Scientist: The target is V-type ATP synthase subunit E from Clostridium perfringens, possibly just one domain of it: MSNLNNLTSKILNDAEEKKKYILADAEAQKDKIISKKTNRAEADKEEIITKANIEAEVKKARIISNAKLSVRNDMLRAKQDVISKVFNEAIEKLQNLSNGDYKYYVISTLDSLELEGTEVIIINEKDKDIFSNEFLEALNKELESKGKKGSITLNMEGKFNGGFILDRNGIQINNTFEALINSLRGELEFEVNKVLFD

The starting binder is a nanobody: QVQLVESGGGMVQPGGSLRLSCAASGFTFSKYSMSWVRRAPGKGPEWVSTISSGGYLKNYADSVKGRFTISRDNAKNTLYLQMNSLKPEDTALYYCAAGKKYSEADHWGQGTQVTVSS

Backbone model:
Amino acid sequence: MSNLNNLTSKILNDAEEKKKYILADAEAQKDKIISKKTNRAEADKEEIITKANIEAEVKKARIISNAKLSVRNDMLRAKQDVISKVFNEAIEKLQNLSNGDYKYYVISTLDSLELEGTEVIIINEKDKDIFSNEFLEALNKELESKGKKGSITLNMEGKFNGGFILDRNGIQINNTFEALINSLRGELEFEVNKVLFD
Amino acid sequence: QVQLVESGGGMVQPGGSLRLSCAASGFTFSKYSMSWVRRAPGKGPEWVSTISSGGYLKNYADSVKGRFTISRDNAKNTLYLQMNSLKPEDTALYYCAAGKKYSEADHWGQGTQVTVSS
Repeated sequence: MSNLNNLTSKILNDAEEKKKYILADAEAQKDKIISKKTNRAEADKEEIITKANIEAEVKKARIISNAKLSVRNDMLRAKQDVISKVFNEAIEKLQNLSNGDYKYYVISTLDSLELEGTEVIIINEKDKDIFSNEFLEALNKELESKGKKGSITLNMEGKFNGGFILDRNGIQINNTFEALINSLRGELEFEVNKVLFD
Repeated sequence: QVQLVESGGGMVQPGGSLRLSCAASGFTFSKYSMSWVRRAPGKGPEWVSTISSGGYLKNYADSVKGRFTISRDNAKNTLYLQMNSLKPEDTALYYCAAGKKYSEADHWGQGTQVTVSS
């Protein structure tokens, strides 16, 4: 009786200890799996936040850089527009010259061109009083006095506002006011910029 | 070495006459149009007259037309301005200039003074 009871109690105690060990091991394995998955989730979270912060800084810098470039380009465009208006006003002032000042320009320009004596002067019809028959006769006499043909003729079909074009055997030399001012723009643009913006 | 030397100015009464000269050197005078420009006290430069390189084309400011005559002698390299019927408003320092730009001429002299007063 006592030996059988001792054997039965030993069997039950051994089974209870195995049960405790199996449950403790299963809980330890559970805790290890949860801890490992939790640590990976925290690492992934930190990586996502770090990438988002880097991307935000890059986007901010890009937006600021693009805004600075746009302002600089707008300022350059505005300065160029003012310079262009100055040169356009100069063209308009030439178009409104007195007849005396206009004739001064014509005489000086024709002398500088070393005419051959066979050219056609092309003008707008509005300037016909400047390029009168008396003017052309005097011009042709001057050319003859220099040993050249005195055969300059006038064409009033010019579609420009002020100045003249010289046609030399199909080659046109542009002496219009617009061409004069445009040819000077490259030389004077620095000086005009300095006066306007300094 | 371009030189333009004006002379012939002076004091004259209204209605009087003067003849200005401009002696040129250091360039081919006969190749250039020439102009007379004047500066009255307290005023900017005023164009007076222009003559072509051959002397056939002449033009005058309205204020002097009929009273002043521009001429040149290419053999003597000399420009002239005959001024008749002078008025007090003709009082100015008179310059000669070569080429197509009188306001930018780096080649004008000291000028010659013309004074018209009673």

Where does it sit?

Colleague: On a mostly helical patch spanning target residues S98 to D111 and F135 to K146. Numbering is sequential along each chain, with no antibody scheme. The complexes are modeled, so every structure and binding outcome is a prediction rather than a measurement.

The binder's CDR2 loop makes most of the contact. Its S52, S53, G54 and Y56 hydrogen-bond to target E142 through side chains or backbone, and its L57 rests against target I107, F135, A138 and L139. Binder W47 and T50 lie against target Y104, and binder S33 meets target D111.

Scientist: Could you tell me whether S103->G/E104->S improves affinity?

Colleague: Yes, predicted affinity improves, and this candidate becomes the reference, the best design so far, on which further mutations are built. Neither CDR3 residue has a steady contact beforehand, and both now graze target Y104, while binder Y102 gains packing against target Y105. Smaller residues may let the loop settle closer, but neither mutation can be credited alone.

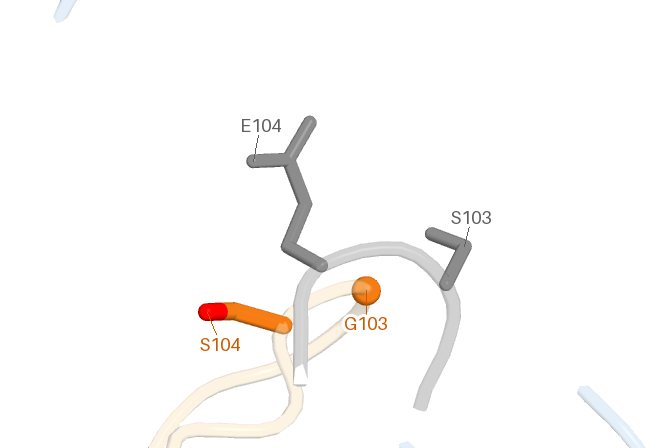
S103->G/E104->S, with the old binder overlaid on the new pose, old side chains gray and new ones orange; target residues, otherwise blue, are too distant to draw. Each close-up shows one of several predicted models, with close polar atoms joined by dashes; some don't hold up in repeat predictions, and the text doesn't count them.

Scientist: Tell me whether S33->H affects binding.

Colleague: It seems to: modeled binding improves, and H33 joins the reference. The serine in CDR1 only brushes target S108 and D111, whereas histidine packs against S108. The longer side chain probably spans a gap that serine leaves open.

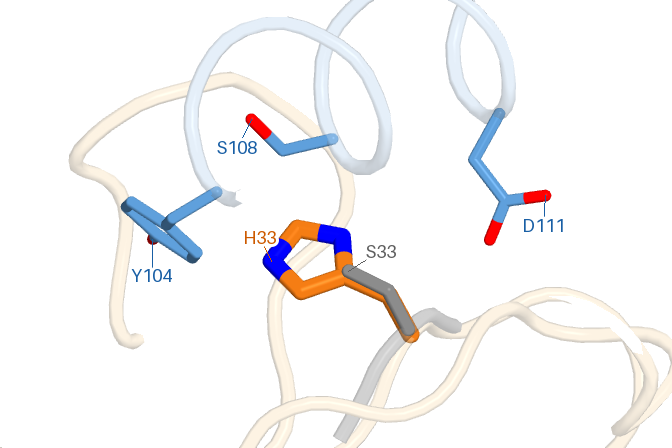
S33->H beside target Y104, S108 and D111.

Scientist: In what direction, if any, would Y102->I move binding?

Colleague: Probably downward, by the prediction, so the reference stands. This CDR3 tyrosine lies against target Y104, Y105 and L180. Isoleucine keeps Y105 but trades the others for target S108 and T109. A branched side chain may fit this aromatic patch less well than a flat ring.

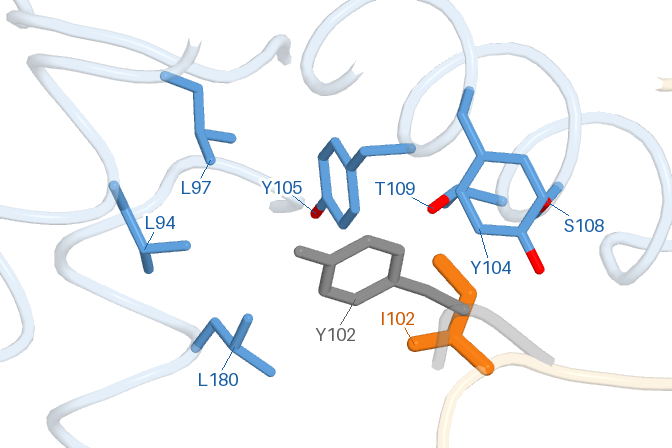
Y102->I among target Y104, Y105, S108, T109 and L180.

Scientist: Does H33->I improve affinity?

Colleague: No, predicted affinity is steady, and histidine stays. Isoleucine keeps the packing on target S108 and adds D111. At target E142, binder G55 gains a backbone hydrogen bond while binder S53 loses a hydrogen bond, so the changes may cancel.

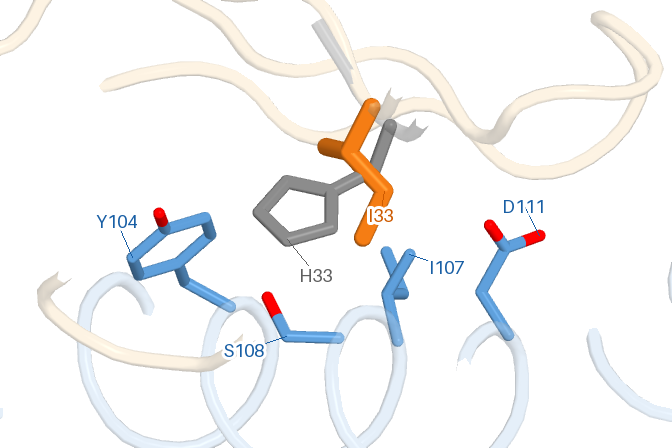
H33->I with target Y104, I107, S108 and D111.

Scientist: Tell me whether H33->Y/K100->R affects binding.

Colleague: It doesn't appear to in the model, and neither mutation is kept. Tyrosine lies against target Y104, S108 and D111, with hydrogen bonds to Y104 and, through backbone, D111. In CDR3, arginine skims target S108 and S112 just as lysine does. A richer set of contacts need not mean a better design.

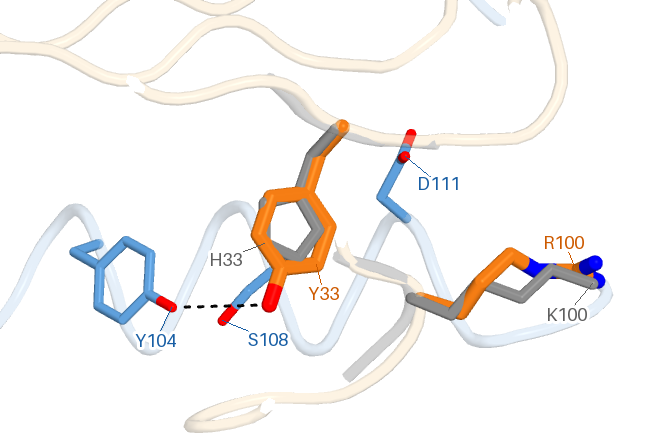
H33->Y/K100->R near target Y104, S108 and D111.

Scientist: Which way, if any, would N59->D/Y102->V move binding?

Colleague: Downward, in the prediction, so both are dropped. Aspartate in CDR2 still touches target K103 but lacks asparagine's hydrogen bond to the backbone of target G100. Valine keeps target Y105 and picks up T109, but gives up Y104 and L180. Either loss could matter, and this candidate cannot separate them.

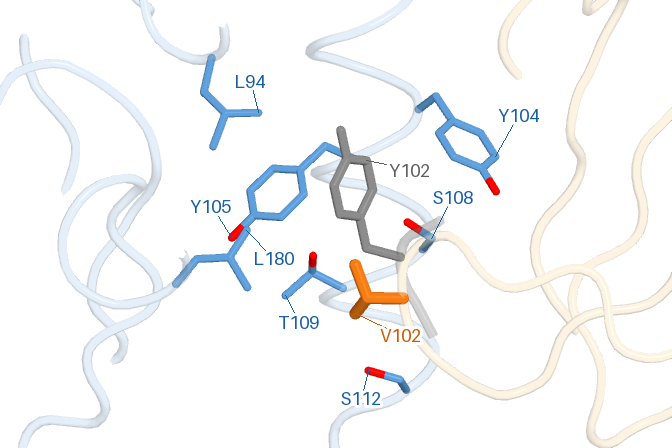
Y102->V among target Y104, Y105, T109 and L180.

Scientist: Could you tell me whether S52->R improves affinity?

Colleague: No, predicted affinity drops sharply, and serine stays. Arginine replaces serine's hydrogen bond to target E142 with salt bridges to D111 and E142, but it also approaches the positive target K146. The pose shifts, and binder H33 and T50 lose their packing on target S108 and Y104. The salt bridges apparently cannot repay that disruption.

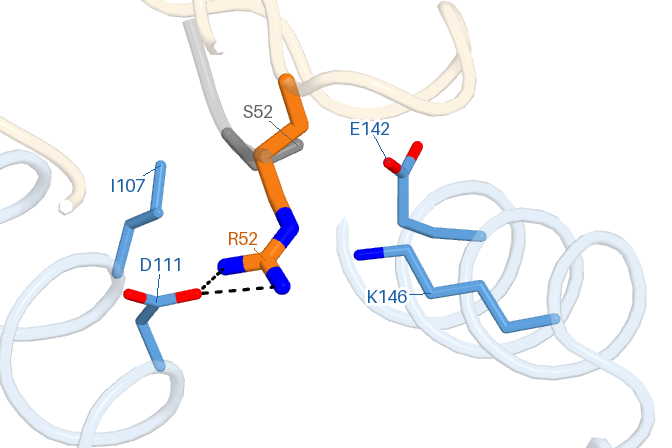
S52->R with target I107, D111, E142 and K146.

Scientist: Does H33->I/K101->P affect binding?

Colleague: It doesn't appear to: computed binding is about the same, and the reference holds. Isoleucine touches target I107 as well as S108, while proline in CDR3, like the lysine, only skims the surface. Binder K100 gains contact with target Y104 as binder Y102 loses it, which looks like an even exchange.

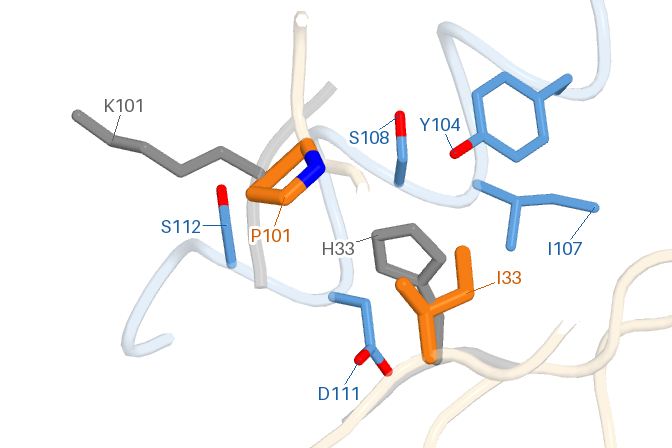
H33->I/K101->P near target Y104, I107, S108, D111 and S112.

Scientist: In what direction, if any, would T50->F move binding?

Colleague: Upward, the model predicts, and F50 enters the reference. Threonine at this CDR2 position leans on target Y104, whereas phenylalanine lies against target I107. Binder H33 moves from target S108 to hydrogen-bond with D111, which binder S53 releases. Covering the nonpolar I107 with a ring plausibly helps, though the rearrangement may contribute too.

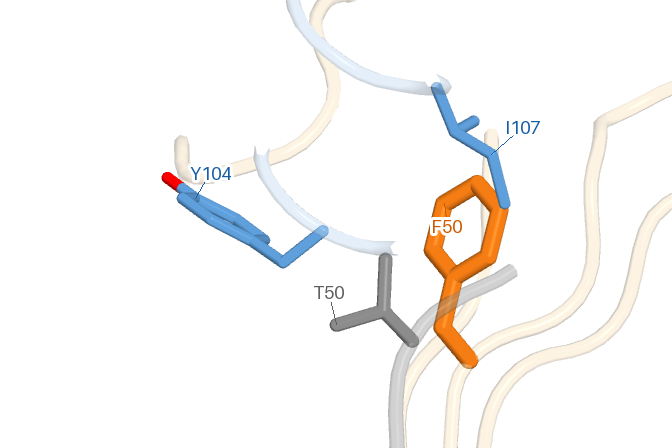
T50->F beside target Y104 and I107.

Scientist: Would G55->D/G103->D improve affinity?

Colleague: No, expected affinity falls steeply, and both glycines stay. Binder position 55 loses its backbone hydrogen bond to target E142. Binder position 103, which grazes target Y104 as glycine, now forms salt bridges with target R40 and K60, close to the acidic D44, E57 and D111. Binder H33 and F50 lose their partners. The nanobody seems displaced toward another surface, though either aspartate could be responsible.

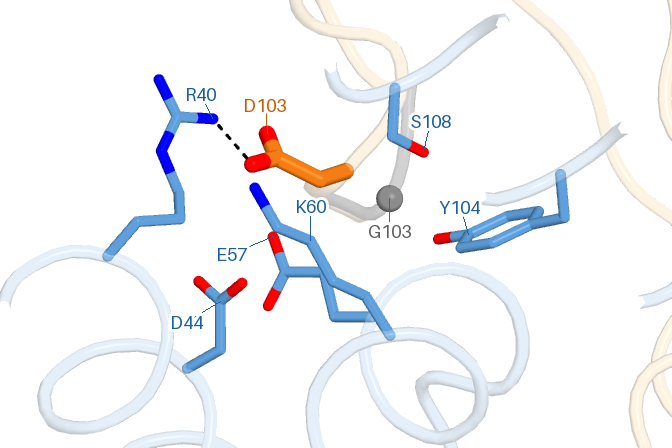
G103->D, with the old binder overlaid on the new pose, near target R40, D44, E57, K60 and Y104.

Scientist: Tell me whether S52->N affects binding.

Colleague: It seems to: predicted binding weakens greatly, so the reference is unchanged. Asparagine still hydrogen-bonds to target E142 and also reaches I107 and D111. But the pose shifts, binder G54 loses its backbone bond to E142, and binder H33 lets go of D111. Together with the arginine result, this suggests that position 52 has little room beyond a serine.

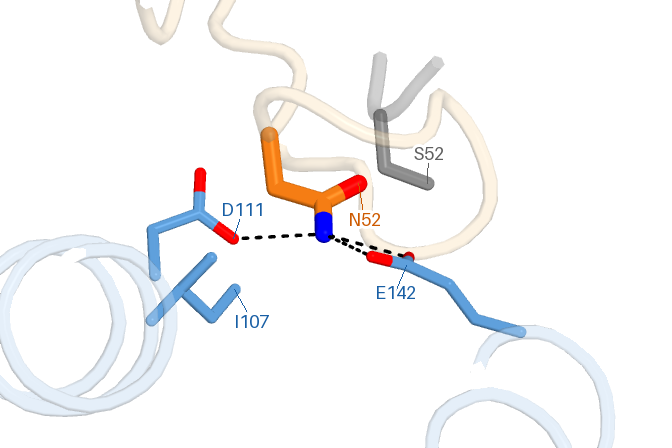
S52->N with target I107, D111 and E142.

Scientist: Which way, if any, would S52->N/G55->Y move binding?

Colleague: Far downward, as computed, and neither is kept. Both original residues hydrogen-bond to target E142, but this candidate cannot be placed reliably, so its contacts are unknown. S52->N is already very damaging alone, which leaves the tyrosine's effect unclear.

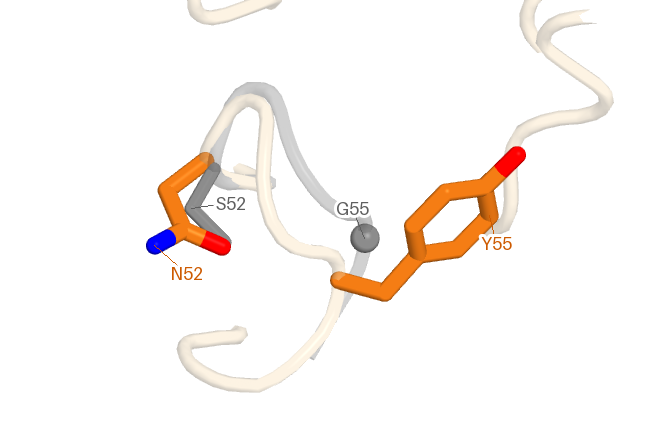
S52->N/G55->Y, with the old binder overlaid on the new pose and no target residue near enough to draw.

Scientist: Could you tell me whether Y102->F improves affinity?

Colleague: No, predicted affinity drops, and tyrosine stays. In the current reference it lies against target Y104, I107 and S108, with a backbone hydrogen bond to D111. Phenylalanine keeps all of that, so the local contacts don't explain the drop. The cause may be indirect, since binder H33 loses packing on target D111 and binder K58 loses a backbone bond to target K103.

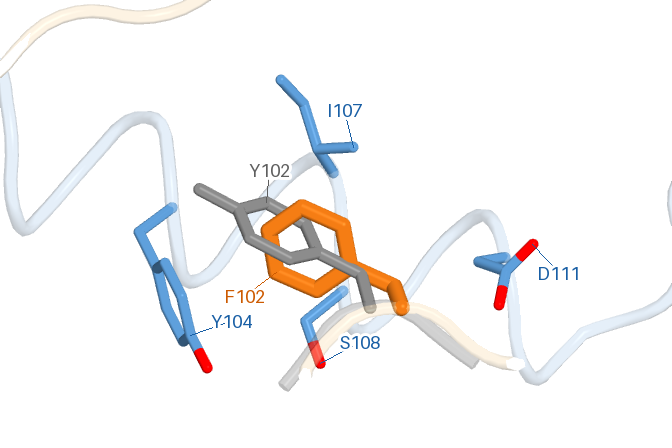
Y102->F among target Y104, I107, S108 and D111.

Scientist: Does G54->Y affect binding?

Colleague: It doesn't appear to in the prediction, so glycine remains. Tyrosine preserves the backbone hydrogen bond to target E142 and adds packing on E142, S145 and K146. Neighboring binder G55 loses its own bond to E142, perhaps offsetting the gain.

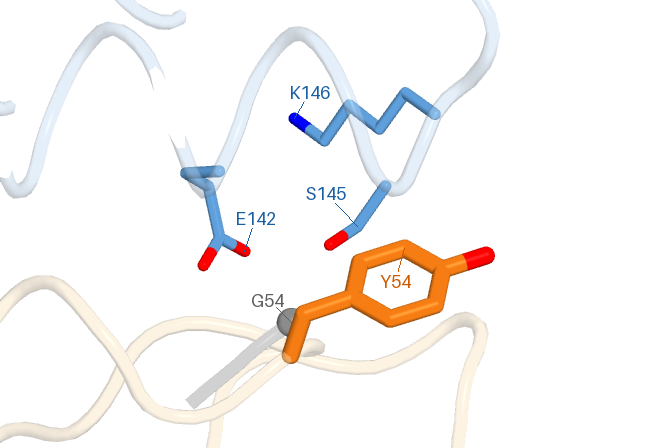
G54->Y beside target E142, S145 and K146.

Scientist: In what direction, if any, would K101->D move binding?

Colleague: No direction; modeled binding stays put, as does the reference. Lysine only brushes target D111, and aspartate puts a like charge near it. Binder Y102 also loses its backbone bond to D111, with little apparent cost. Position 101 is probably peripheral.

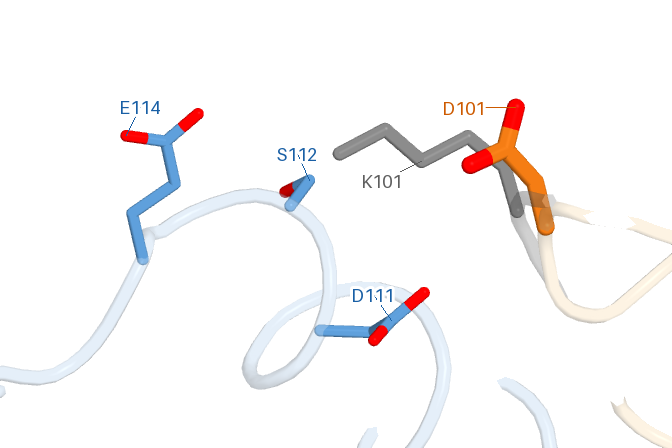
K101->D near target D111, S112 and E114.

Scientist: Does L57->S improve affinity?

Colleague: No, predicted affinity drops a long way, and leucine stays. It nestles against target F135, A138, L139 and E142, while the serine candidate has no dependable placement. A small polar side chain presumably cannot fill this largely hydrophobic patch.

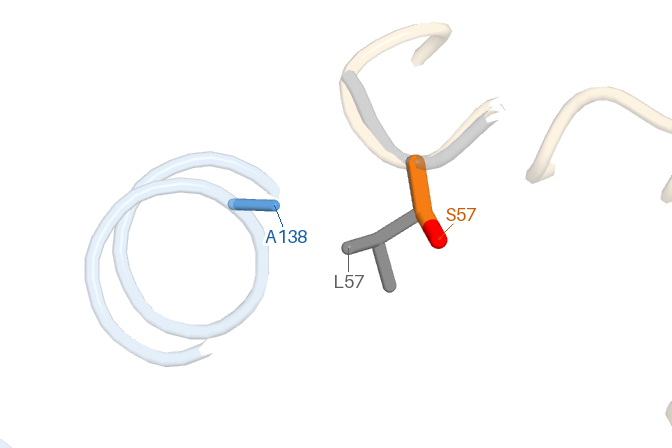
L57->S, with the old binder overlaid on the new pose, near target A138.

Scientist: Tell me whether L57->N affects binding.

Colleague: It seems to: computed binding weakens severely, and the mutation is discarded. Again the model finds no trustworthy arrangement to replace leucine's packing. Asparagine is close to leucine in size but polar, so the patch appears to need nonpolar character as well as bulk.

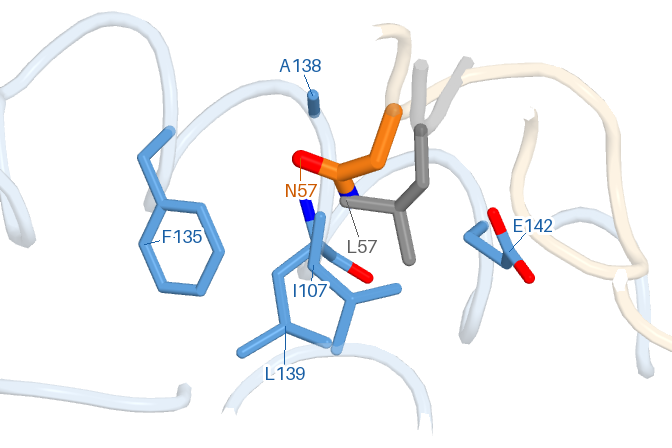
L57->N with target I107, F135, A138, L139 and E142.

Scientist: Which way, if any, would G54->N move binding?

Colleague: Sharply downward, by the prediction, so the reference stands. Glycine makes a backbone hydrogen bond to target E142, whereas the asparagine complex is too uncertain to interpret. Tyrosine is tolerated here, so neither size nor a strict need for glycine explains it.

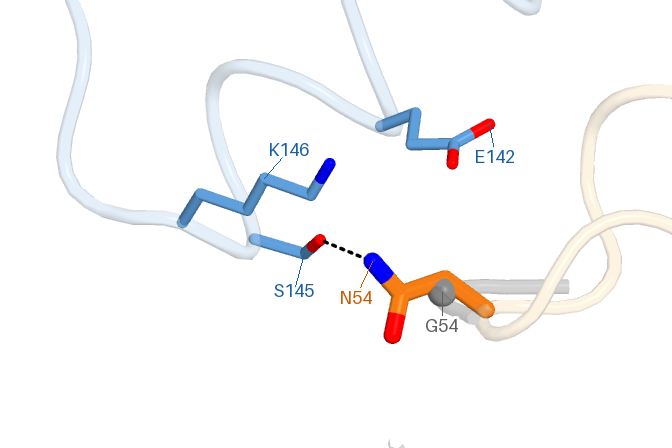
G54->N beside target E142, S145 and K146.

Scientist: Which design comes out best overall?

Colleague: The one carrying S33->H/T50->F/S103->G/E104->S. It is predicted to bind far better than the start, and its interface is modeled with confidence. Its sequence is: QVQLVESGGGMVQPGGSLRLSCAASGFTFSKYHMSWVRRAPGKGPEWVSFISSGGYLKNYADSVKGRFTISRDNAKNTLYLQMNSLKPEDTALYYCAAGKKYGSADHWGQGTQVTVSS

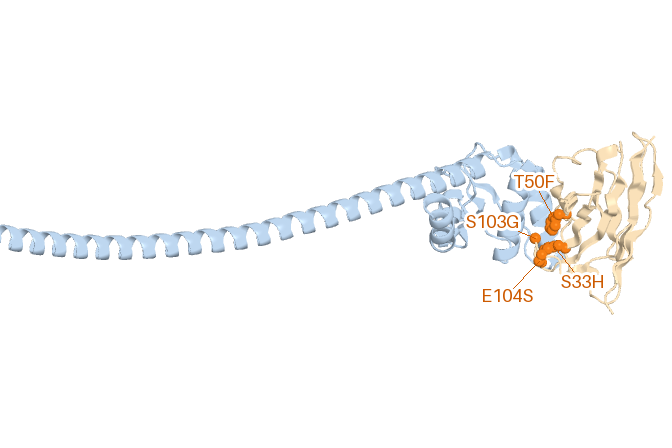
The whole final complex, with the target pale blue, the binder pale orange and side chains that differ from the start as orange spheres.

Scientist: So what does this target want from a binder?

Colleague: The predictions favor a CDR2 that surrounds target E142 with hydrogen bonds from binder positions 52 to 56, mostly through backbone, with a small serine at 52. They favor nonpolar packing beside it, with leucine at 57 against target F135, A138 and L139, and phenylalanine at 50 against target I107. Binder K58, N59 and D62 add hydrogen bonds to target K103, G100 and S98, respectively.

At binder position 33 they prefer something larger than serine. Histidine reaches target D111, and isoleucine does about as well in the T50 background. In CDR3 they favor tyrosine at 102, against target Y104, I107 and S108, followed by the small glycine and serine pair.

They argue against enlarging binder S52, making L57 polar, replacing Y102, placing asparagine at 54, or putting aspartates at 55 and 103 together. New salt bridges and hydrogen bonds bring no predicted benefit here when they come with a displaced binder.